# Side-chain preferences of a nanobody against an L,D-transpeptidase-like protein

The target was an L,D-transpeptidase-like protein from Chitinophagaceae. Its site comprised a helix bearing acidic, polar and aliphatic side chains, together with neighbouring strand and loop residues.

Target sequence: MALVLTSVAISQPKVDKDEYYVVIKKSDFTLTVYNRNHVWVARYPVVFGSKDLGDKMIAGDRKTPEGTFHIVSKKVHSKWCRFLALDYPNAESYEKFNERKAHGVISPNASIGGGIGIHGTWPNEDFAVDNYQPWTEGCISTKNEYIIELYNLLPVGTKVIIEP

Starting nanobody (VHH): QVQLQESGGGLVQPGGSLRLSCAASGSTSDIFRMGWYRQAPGKQRELVAAILINGSTIYADSVKGRFTISRDNAKNTVYLQMNSLKPEDTAVYYCTARIAPRPADYWGQGTQVTVSS

Here is the predicted structure of the unmutated complex.
């Protein structure tokens, strides 16, 4: 008999992955949280991995991908406070990548990359965000206080739209 | 516009307790976050505790296990229960609120907490 049950009925908040969604606008260096009625409820400054704000094309270009993503996991991070992982590369990502290969925009040997998320800064380095300093490998970074708020607010499955 | 009124500060011996209150009035219907910052002389203002619209709580590491933030939505009031107080908790404590859709921070005028040695 494999008994691994919690038969205890406890009142827990229902996780609603659709209560909020996120829009990151690279040109504005902002991350905005919207509720389901499309009213923005919080806006945070963010920085990226490169001064080139174009769409990510290949592994190692340090650019932040554009498109519609979802948070797939969240963790406390030993270096950057919290890490909210995105589902890059997704189907939309591969469509663009394959089109670029087919047209010779990127090497046929290029890889698409991965490991994109939203995270904090190194300890005591929130000034990087205030100074618009690119420092990530293509991830989205905000201040440590702000990533803690996002971590506590946004469940796994939350939609994240990244725009130019 | 939101106005914040703190109360409950004072002088307490080490190991003692205080309960801070912060009542919000005005246009309070969409408070996204309420919380407490503190500032000791010569130090930067630091987050102590916050409570988000979804009920999640956030604490500075230095106060975890000793301080508890709670909210009474009917009164638009947030409380900070401060137990096991230490001299390093001595500071001015500021209530803050963040209100959708314009997440501007509103600040109270502060209340002094002094933990005597």
């Amino acid at each position: 008999m494999a008994l691994v049950l919690t038969s205890v009925a406890i009142s827990q908040p229902k996780v609603d992955k659709d209560e909020y969604y996120v829009v990151i606008k690279k040109s504005d260096f902002t991350l905005t949280v919207y509720n389901r009625n499309h009213v923005w409820v919080a806006r945070y400054p963010v920085v990226f991995g490169s001064k080139d704000l174009g769409d990510k094309m290949i592994a190692g270009d340090r650019k932040t991908p554009e498109g519609t993503f979802h948070i797939v996991s969240k963790k406390v991070h030993s270096k950057w406070c919290r890490f909210l992982a995105l589902d890059y590369p997704n189907a939309e990502s591969y469509e663009k990548f394959n089109e670029r290969k087919a047209h010779g925009v990127i090497s046929p040997n290029a890889s698409i990359g991965g490991g994109i998320g939203i995270h904090g800064t190194w300890p005591n380095e929130d000034f990087a965000v205030d100074n618009y300093q690119p420092w990530t490998e293509g991830c989205i970074s905000t201040k440590n206080e702000y990533i803690i708020e996002l971590y506590n607010l946004l469940p796994v499955g939350t939609k994240v739209i990244i725009e130019p | 516009q939101v106005q914040l009124q703190e109360s409950g500060g004072g002088l307490v011996q080490p190991g003692g307790s205080l309960r801070l209150s912060c009542a919000a009035s005005g246009s309070t219907s969409d408070i996204f976050r309420m919380g407490w910052y503190r500032q000791a002389p010569g130090k930067q203002r630091e987050l102590v505790a916050a409570i988000l619209i979804n009920g999640s709580t956030i604490y500075a590491d230095s106060v975890k296990g000793r301080f508890t933030i709670s909210r009474d939505n009917a009164k638009n009031t947030v409380y900070l229960q401060m137990n096991s107080l230490k001299p390093e908790d001595t500071a001015v404590y500021y209530c803050t609120a963040r209100i959708a859709p314009r997440p501007a921070d509103y600040w109270g005028q502060g209340t002094q907490v002094t933990v005597s040695s």

All structures and binding effects were model predictions, and experiments might show otherwise. Numbering is sequential along each chain and follows no antibody scheme. Residues belong to the binder unless assigned to the target, and the parent sequence means the best design at the time.

## 1. Ser56 and Thr57

This mutant carried tyrosine in place of Ser56 and leucine in place of Thr57, both in CDR2. Ser56 had rested against target Asn152 and hydrogen-bonded to its backbone, while Thr57 only grazed it. In simulations, the mutant bound far less favourably than the parent sequence. It had no reliable placement, possibly because tyrosine crowded a close polar contact.

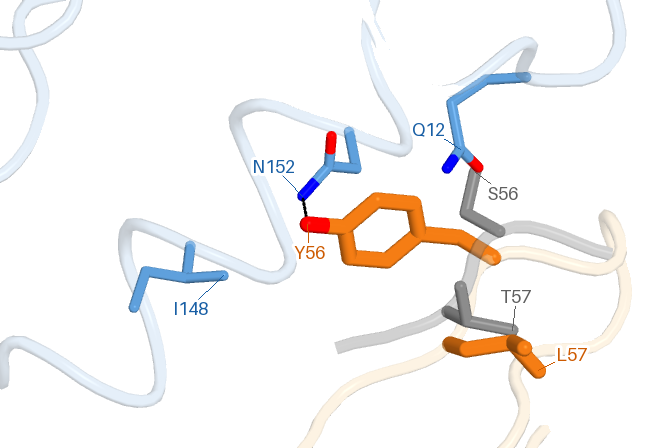
Tyrosine in place of Ser56 and leucine in place of Thr57 (old side chains gray, new orange), with target Gln12, Ile148 and Asn152 (blue). In every panel, a dashed line is a polar contact in that particular model; some don't hold up in repeat predictions, and the text doesn't count them.

## 2. Arg98

Alanine was put in place of Arg98, a CDR3 residue salt-bridged to target Glu149. The substitution was expected to weaken binding greatly. No dependable complex emerged, suggesting that arginine's charge and reach helped anchor CDR3 to the acidic helix.

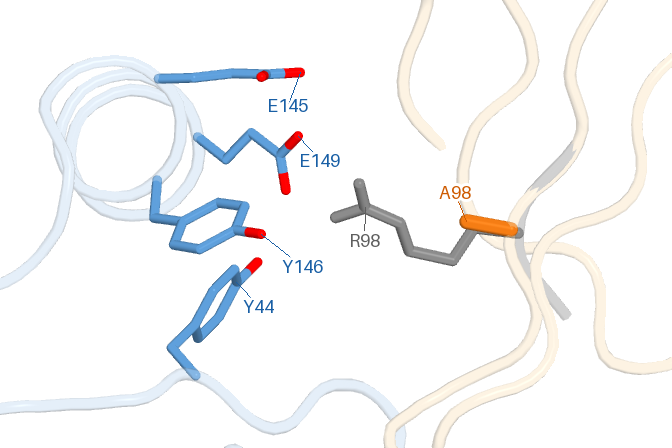
Alanine in place of Arg98, overlaid on the parent pose, with target Tyr44, Glu145, Tyr146 and Glu149.

## 3. Arg33 and Leu52

Glutamine in place of Arg33 accompanied valine in place of Leu52. In CDR1, Arg33 had formed salt bridges with target Glu145 and Glu149; in CDR2, Leu52 lay against target Glu149 and Asn152. With the parent sequence as baseline, the pair sharply lowered predicted affinity. The binder's position became uncertain, and either lost charge or shortened packing could have been responsible.

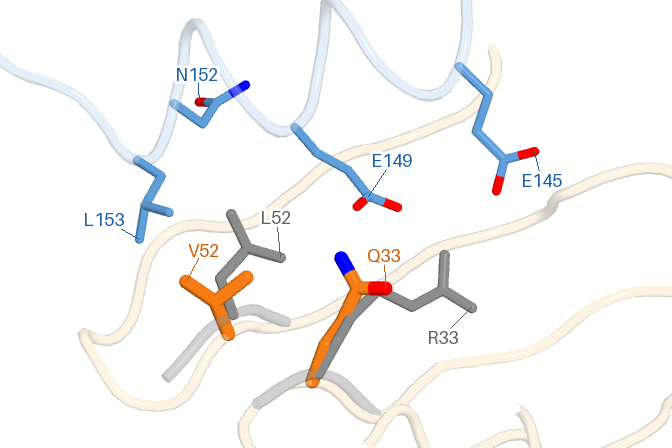
Glutamine in place of Arg33 and valine in place of Leu52, overlaid on the parent pose, with target Glu145, Glu149 and Asn152.

## 4. Phe32 and Arg102

Valine stood in place of Phe32 (CDR1) and leucine in place of Arg102 (CDR3). Phe32 had covered target Val41, Ala42 and Leu153, whereas Arg102 had no persistent partner. The pair made for a much worse predicted binder. Its contacts could not be assigned, but valine was plausibly too small to span the hydrophobic patch between strand and helix.

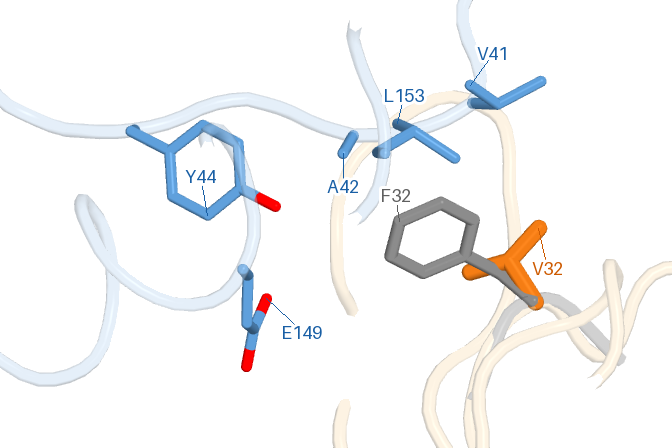
Valine in place of Phe32, overlaid on the parent pose, with target Val41, Ala42 and Leu153.

## 5. Ser56 and Pro101

Leucine in place of Ser56 was combined with isoleucine in place of Pro101. The serine had hydrogen-bonded to target Asn152, and the CDR3 proline leaned on target Trp40. Computed binding worsened greatly. No clear binding mode remained, perhaps through loss of the serine hydroxyl or a reshaped CDR3.

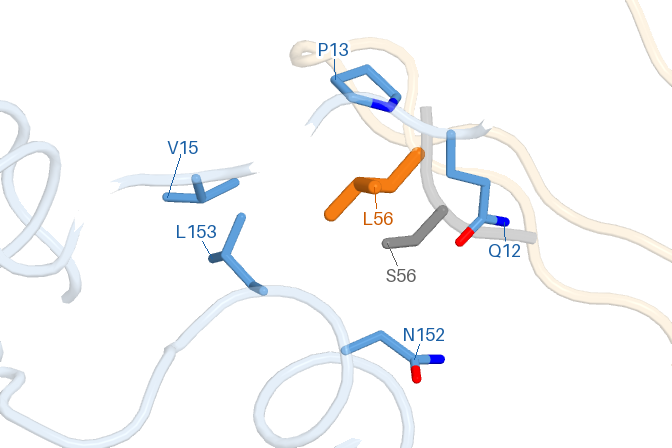
Leucine in place of Ser56, with target Gln12, Asn152 and Leu153.

## 6. Ile58

Leucine was introduced in place of Ile58, a CDR2 residue seated against target Ile148 and Glu149. Per the model, binding fell steeply relative to the parent sequence. The mutant could not be placed reliably. Since these side chains are isomers, the fit probably depended on isoleucine's β-branched shape.

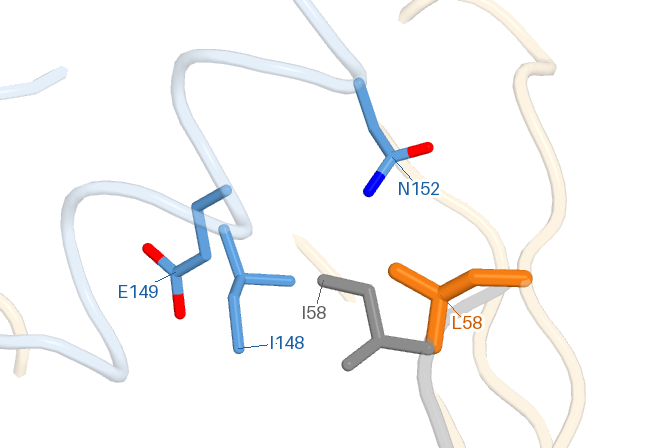
Leucine in place of Ile58, with target Ile148, Glu149 and Asn152.

## 7. Leu52 and Arg98

Tyrosine in place of Leu52 and histidine in place of Arg98 altered two partners of target Glu149, which had supplied packing and a salt bridge respectively. The simulated mutant bound far less favourably than the parent sequence. Its orientation was unresolved; tyrosine may have been too bulky, and the shorter, mostly neutral histidine a poor partner for glutamate.

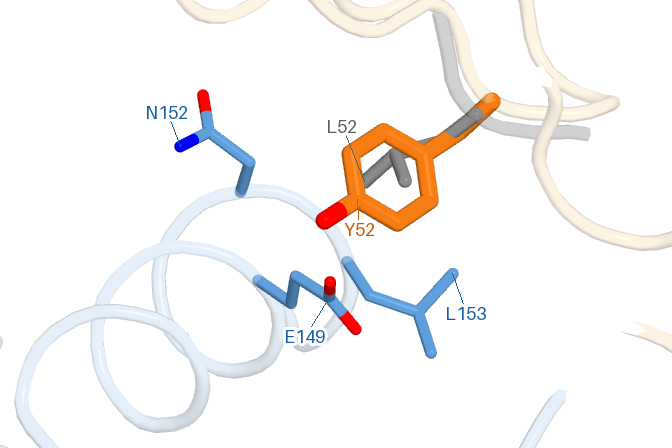
Tyrosine in place of Leu52, overlaid on the parent pose, with target Glu149, Asn152 and Leu153.

## 8. Ile99 and Arg102

CDR3 received leucine in place of Ile99 and serine in place of Arg102. Neither original residue had touched the target consistently. The substitutions were expected to improve binding, and both entered the parent sequence. Leu99 still lacked a lasting contact and Ser102 merely brushed target Trp40, so the contacts did not explain the gain.

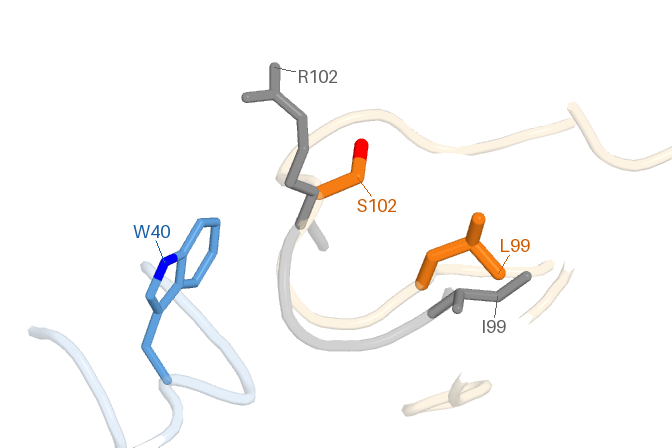
Leucine in place of Ile99 and serine in place of Arg102, with target Trp40.

## 9. Ser56 and Pro101

Tyrosine in place of Ser56 was paired with isoleucine in place of Pro101, at the contacts with target Asn152 and Trp40 respectively. Predicted affinity dropped far below that of the new parent sequence. No trustworthy complex resulted. Crowding at position 56 was again plausible, although neither substitution was tested alone.

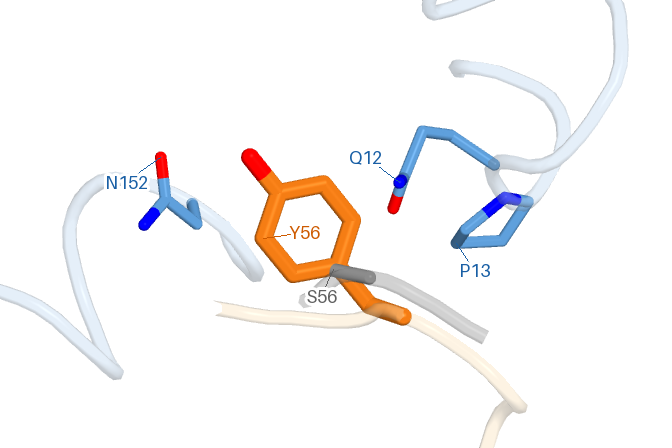
Tyrosine in place of Ser56, with target Gln12, Pro13 and Asn152.

## 10. Thr28 and Phe32

CDR1 carried isoleucine in place of Thr28, which had no regular contact, and tyrosine in place of Phe32, which had covered target Val41, Ala42 and Leu153. This made for a much worse binder in the model.

Ile28 remained unengaged, while Tyr32 kept target Val41 and Ala42 but lost Leu153. The binder shifted, adding contacts from Leu52 to target Leu153 and from Ile58 to target Asn152, plus a salt bridge from Arg98 to target Glu145. These evidently did not compensate, and the added hydroxyl may have suited the nonpolar patch poorly.

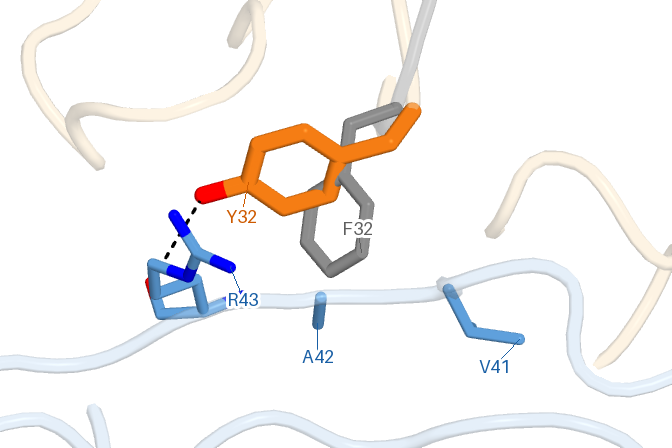
Tyrosine in place of Phe32, with the parent overlaid on the new pose, beside target Val41, Ala42 and Arg43.

## 11. Asn54 and Ser102

Threonine was put in place of both Asn54 and Ser102. In CDR2, Asn54 had hydrogen-bonded to the backbone of target Asn152 and touched target Leu153; Ser102 had skimmed target Trp40. Computed binding was greatly worsened. The geometry was indeterminate, possibly because threonine could not reproduce the reach of the asparagine amide.

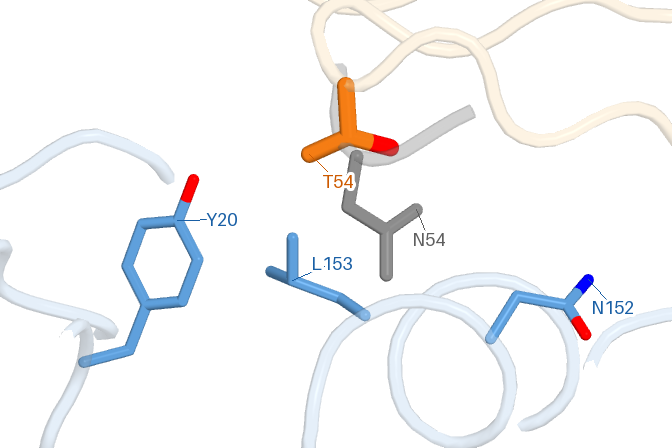
Threonine in place of Asn54, with target Tyr20, Asn152 and Leu153.

## 12. Arg33

Lysine stood in place of Arg33, the salt-bridge partner of target Glu145 and Glu149. Modelled binding moved upward, and Lys33 joined the parent sequence. Both salt bridges persisted, so the compact ammonium group may simply have fitted better between the carboxylates.

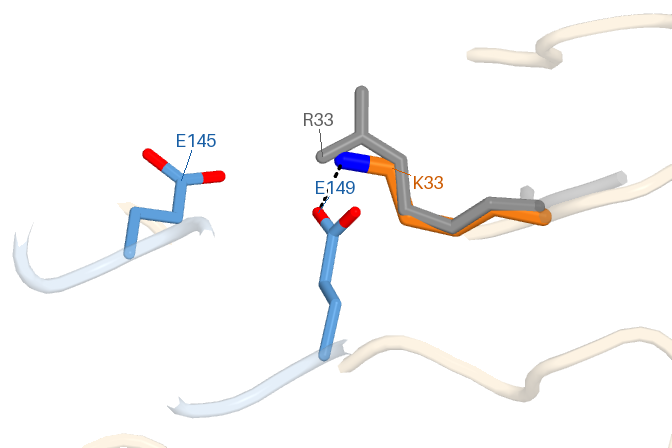
Lysine in place of Arg33, with target Glu145 and Glu149.

## 13. Leu52 and Asn54

Arginine in place of Leu52 accompanied tyrosine in place of Asn54. The original pair had engaged target Glu149, Asn152 and Leu153. In simulations, this mutant bound much less favourably than the parent sequence. No convincing arrangement was found, suggesting that extra positive charge near the acidic helix could not offset added bulk or the missing amide.

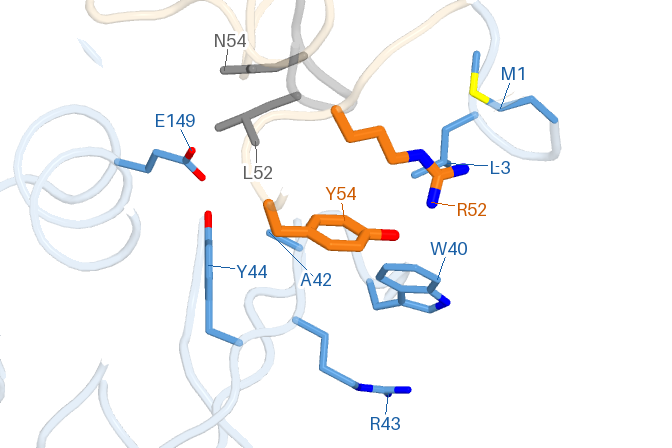
Arginine in place of Leu52 and tyrosine in place of Asn54, with target Trp40, Arg43, Tyr44 and Glu149.

## 14. Leu52 and Ile58

This mutant had methionine in place of Leu52 and threonine in place of Ile58. Both originals had touched target Glu149, with Leu52 also meeting target Asn152 and Ile58 target Ile148. The pair was expected to weaken binding severely. Met52 lay against target Glu149 and Leu153, while Thr58 traded its packing for a hydrogen bond to target Asn152. That exchange was probably costly, given the earlier sensitivity of Ile58, although methionine may have contributed.

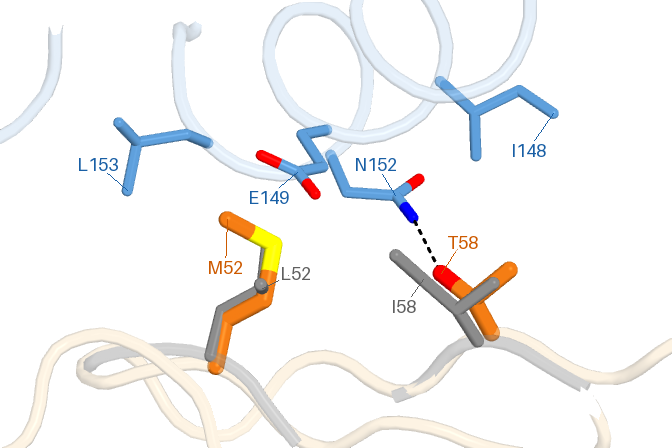
Methionine in place of Leu52 and threonine in place of Ile58, with target Ile148, Glu149, Asn152 and Leu153.

## 15. Thr57 and Pro101

Serine in place of Thr57 was combined with glycine in place of Pro101. Thr57 had grazed target Asn152, and Pro101 by then rested on target Val39 and Trp40. The pair raised predicted affinity above that of the parent sequence, and both were retained. Ser57 remained peripheral, whereas Gly101 formed backbone-to-backbone hydrogen bonds with target Trp40 and Val41. Glycine has the flexibility and amide hydrogen that proline lacks, which probably allowed this pairing, though its contribution was not isolated.

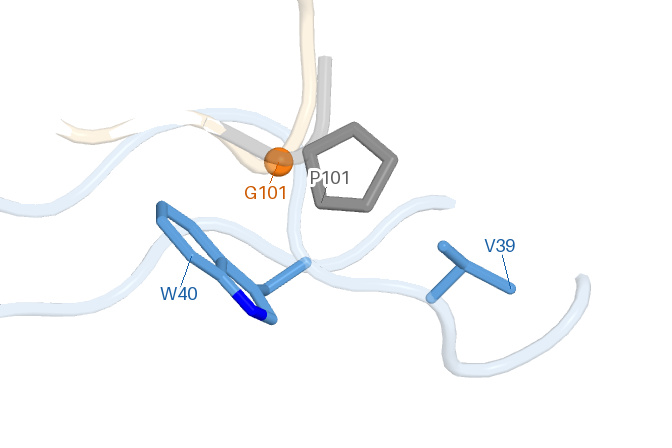
Glycine in place of Pro101, with target Val39 and Trp40.

## 16. Ser56 and Arg98

Valine was put in place of Ser56, which had hydrogen-bonded to target Asn152, and tyrosine in place of Arg98, which had paired with target Glu149. These made for a far worse predicted binder. No interface could be defined with confidence, consistent with earlier mutants lacking either the hydroxyl at 56 or the charge at 98.

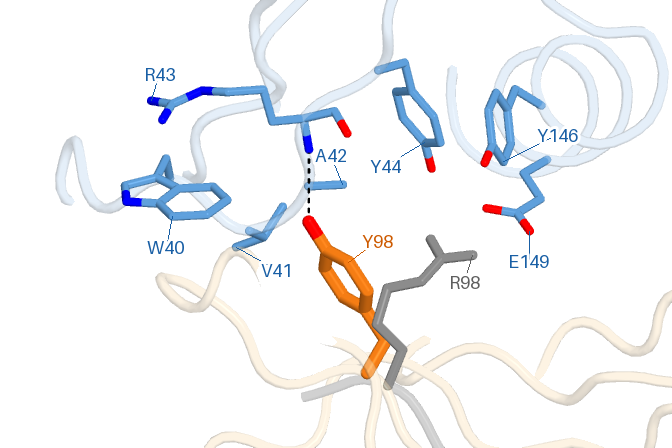
Tyrosine in place of Arg98, with target Tyr44, Tyr146 and Glu149.

## 17. Leu99

Isoleucine in place of Leu99 restored the starting residue at a position that lightly touched target Val41. Computed binding worsened, and leucine was kept. Ile99 made no stable contact, and Lys33 lost its packing against target Glu149, although framework Leu47 gained contact with target Glu145. Leucine may therefore have acted indirectly, through the conformation of CDR3.

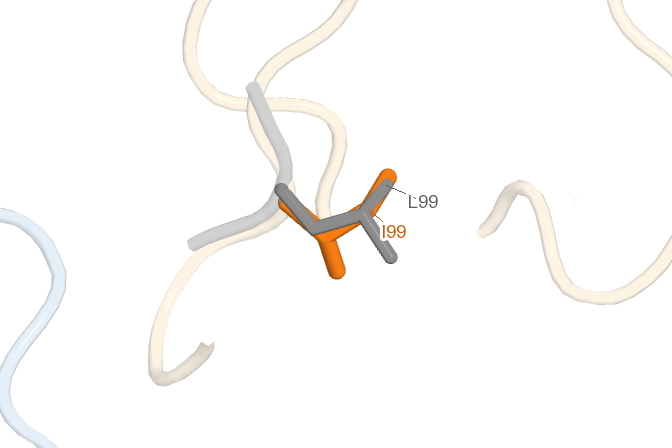
Isoleucine in place of Leu99, with no target residue near enough to be drawn.

## What the predictions favoured

The best design was mutant 15, which carried Lys33, Ser57, Leu99, Gly101 and Ser102. It was predicted to bind far better than the starting nanobody, through a confidently modelled interface.

Its sequence: QVQLQESGGGLVQPGGSLRLSCAASGSTSDIFKMGWYRQAPGKQRELVAAILINGSSIYADSVKGRFTISRDNAKNTVYLQMNSLKPEDTAVYYCTARLAGSPADYWGQGTQVTVSS

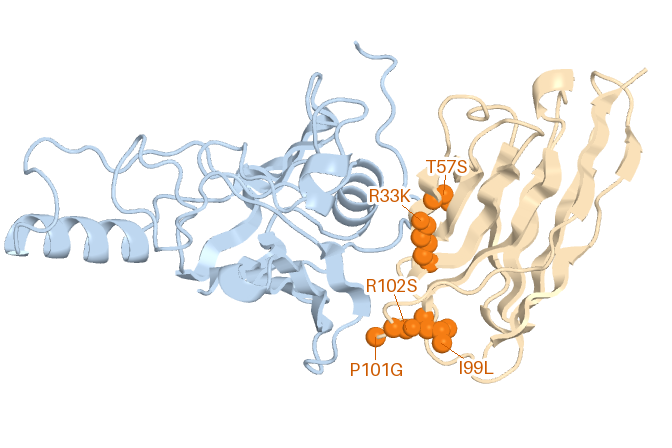
The whole final complex, with the target pale blue, the binder pale orange and side chains that differ from the start as orange spheres.

Opposite target Glu145 and Glu149, the predictions favoured positive charge, with lysine preferred at 33 and arginine at 98. Framework Tyr37, never varied, added a hydrogen bond to target Glu145. Packing rested on Phe32 over target Val41, Ala42 and Leu153, and on Leu52 and Ile58 along the helix. Small polar side chains, Asn54 and Ser56, suited target Asn152. The preferred CDR3 had leucine at 99, Ala100 against target Val41, and Gly101 paired with the backbone of target Trp40 and Val41.

The predictions argued against removing either positive charge, placing bulky or hydrophobic residues at 54 and 56, and reshaping the nonpolar side chains at 32, 52 and 58. Among these cautions, only those for 58 and 98 had support from single substitutions; the others were inferred from pairs.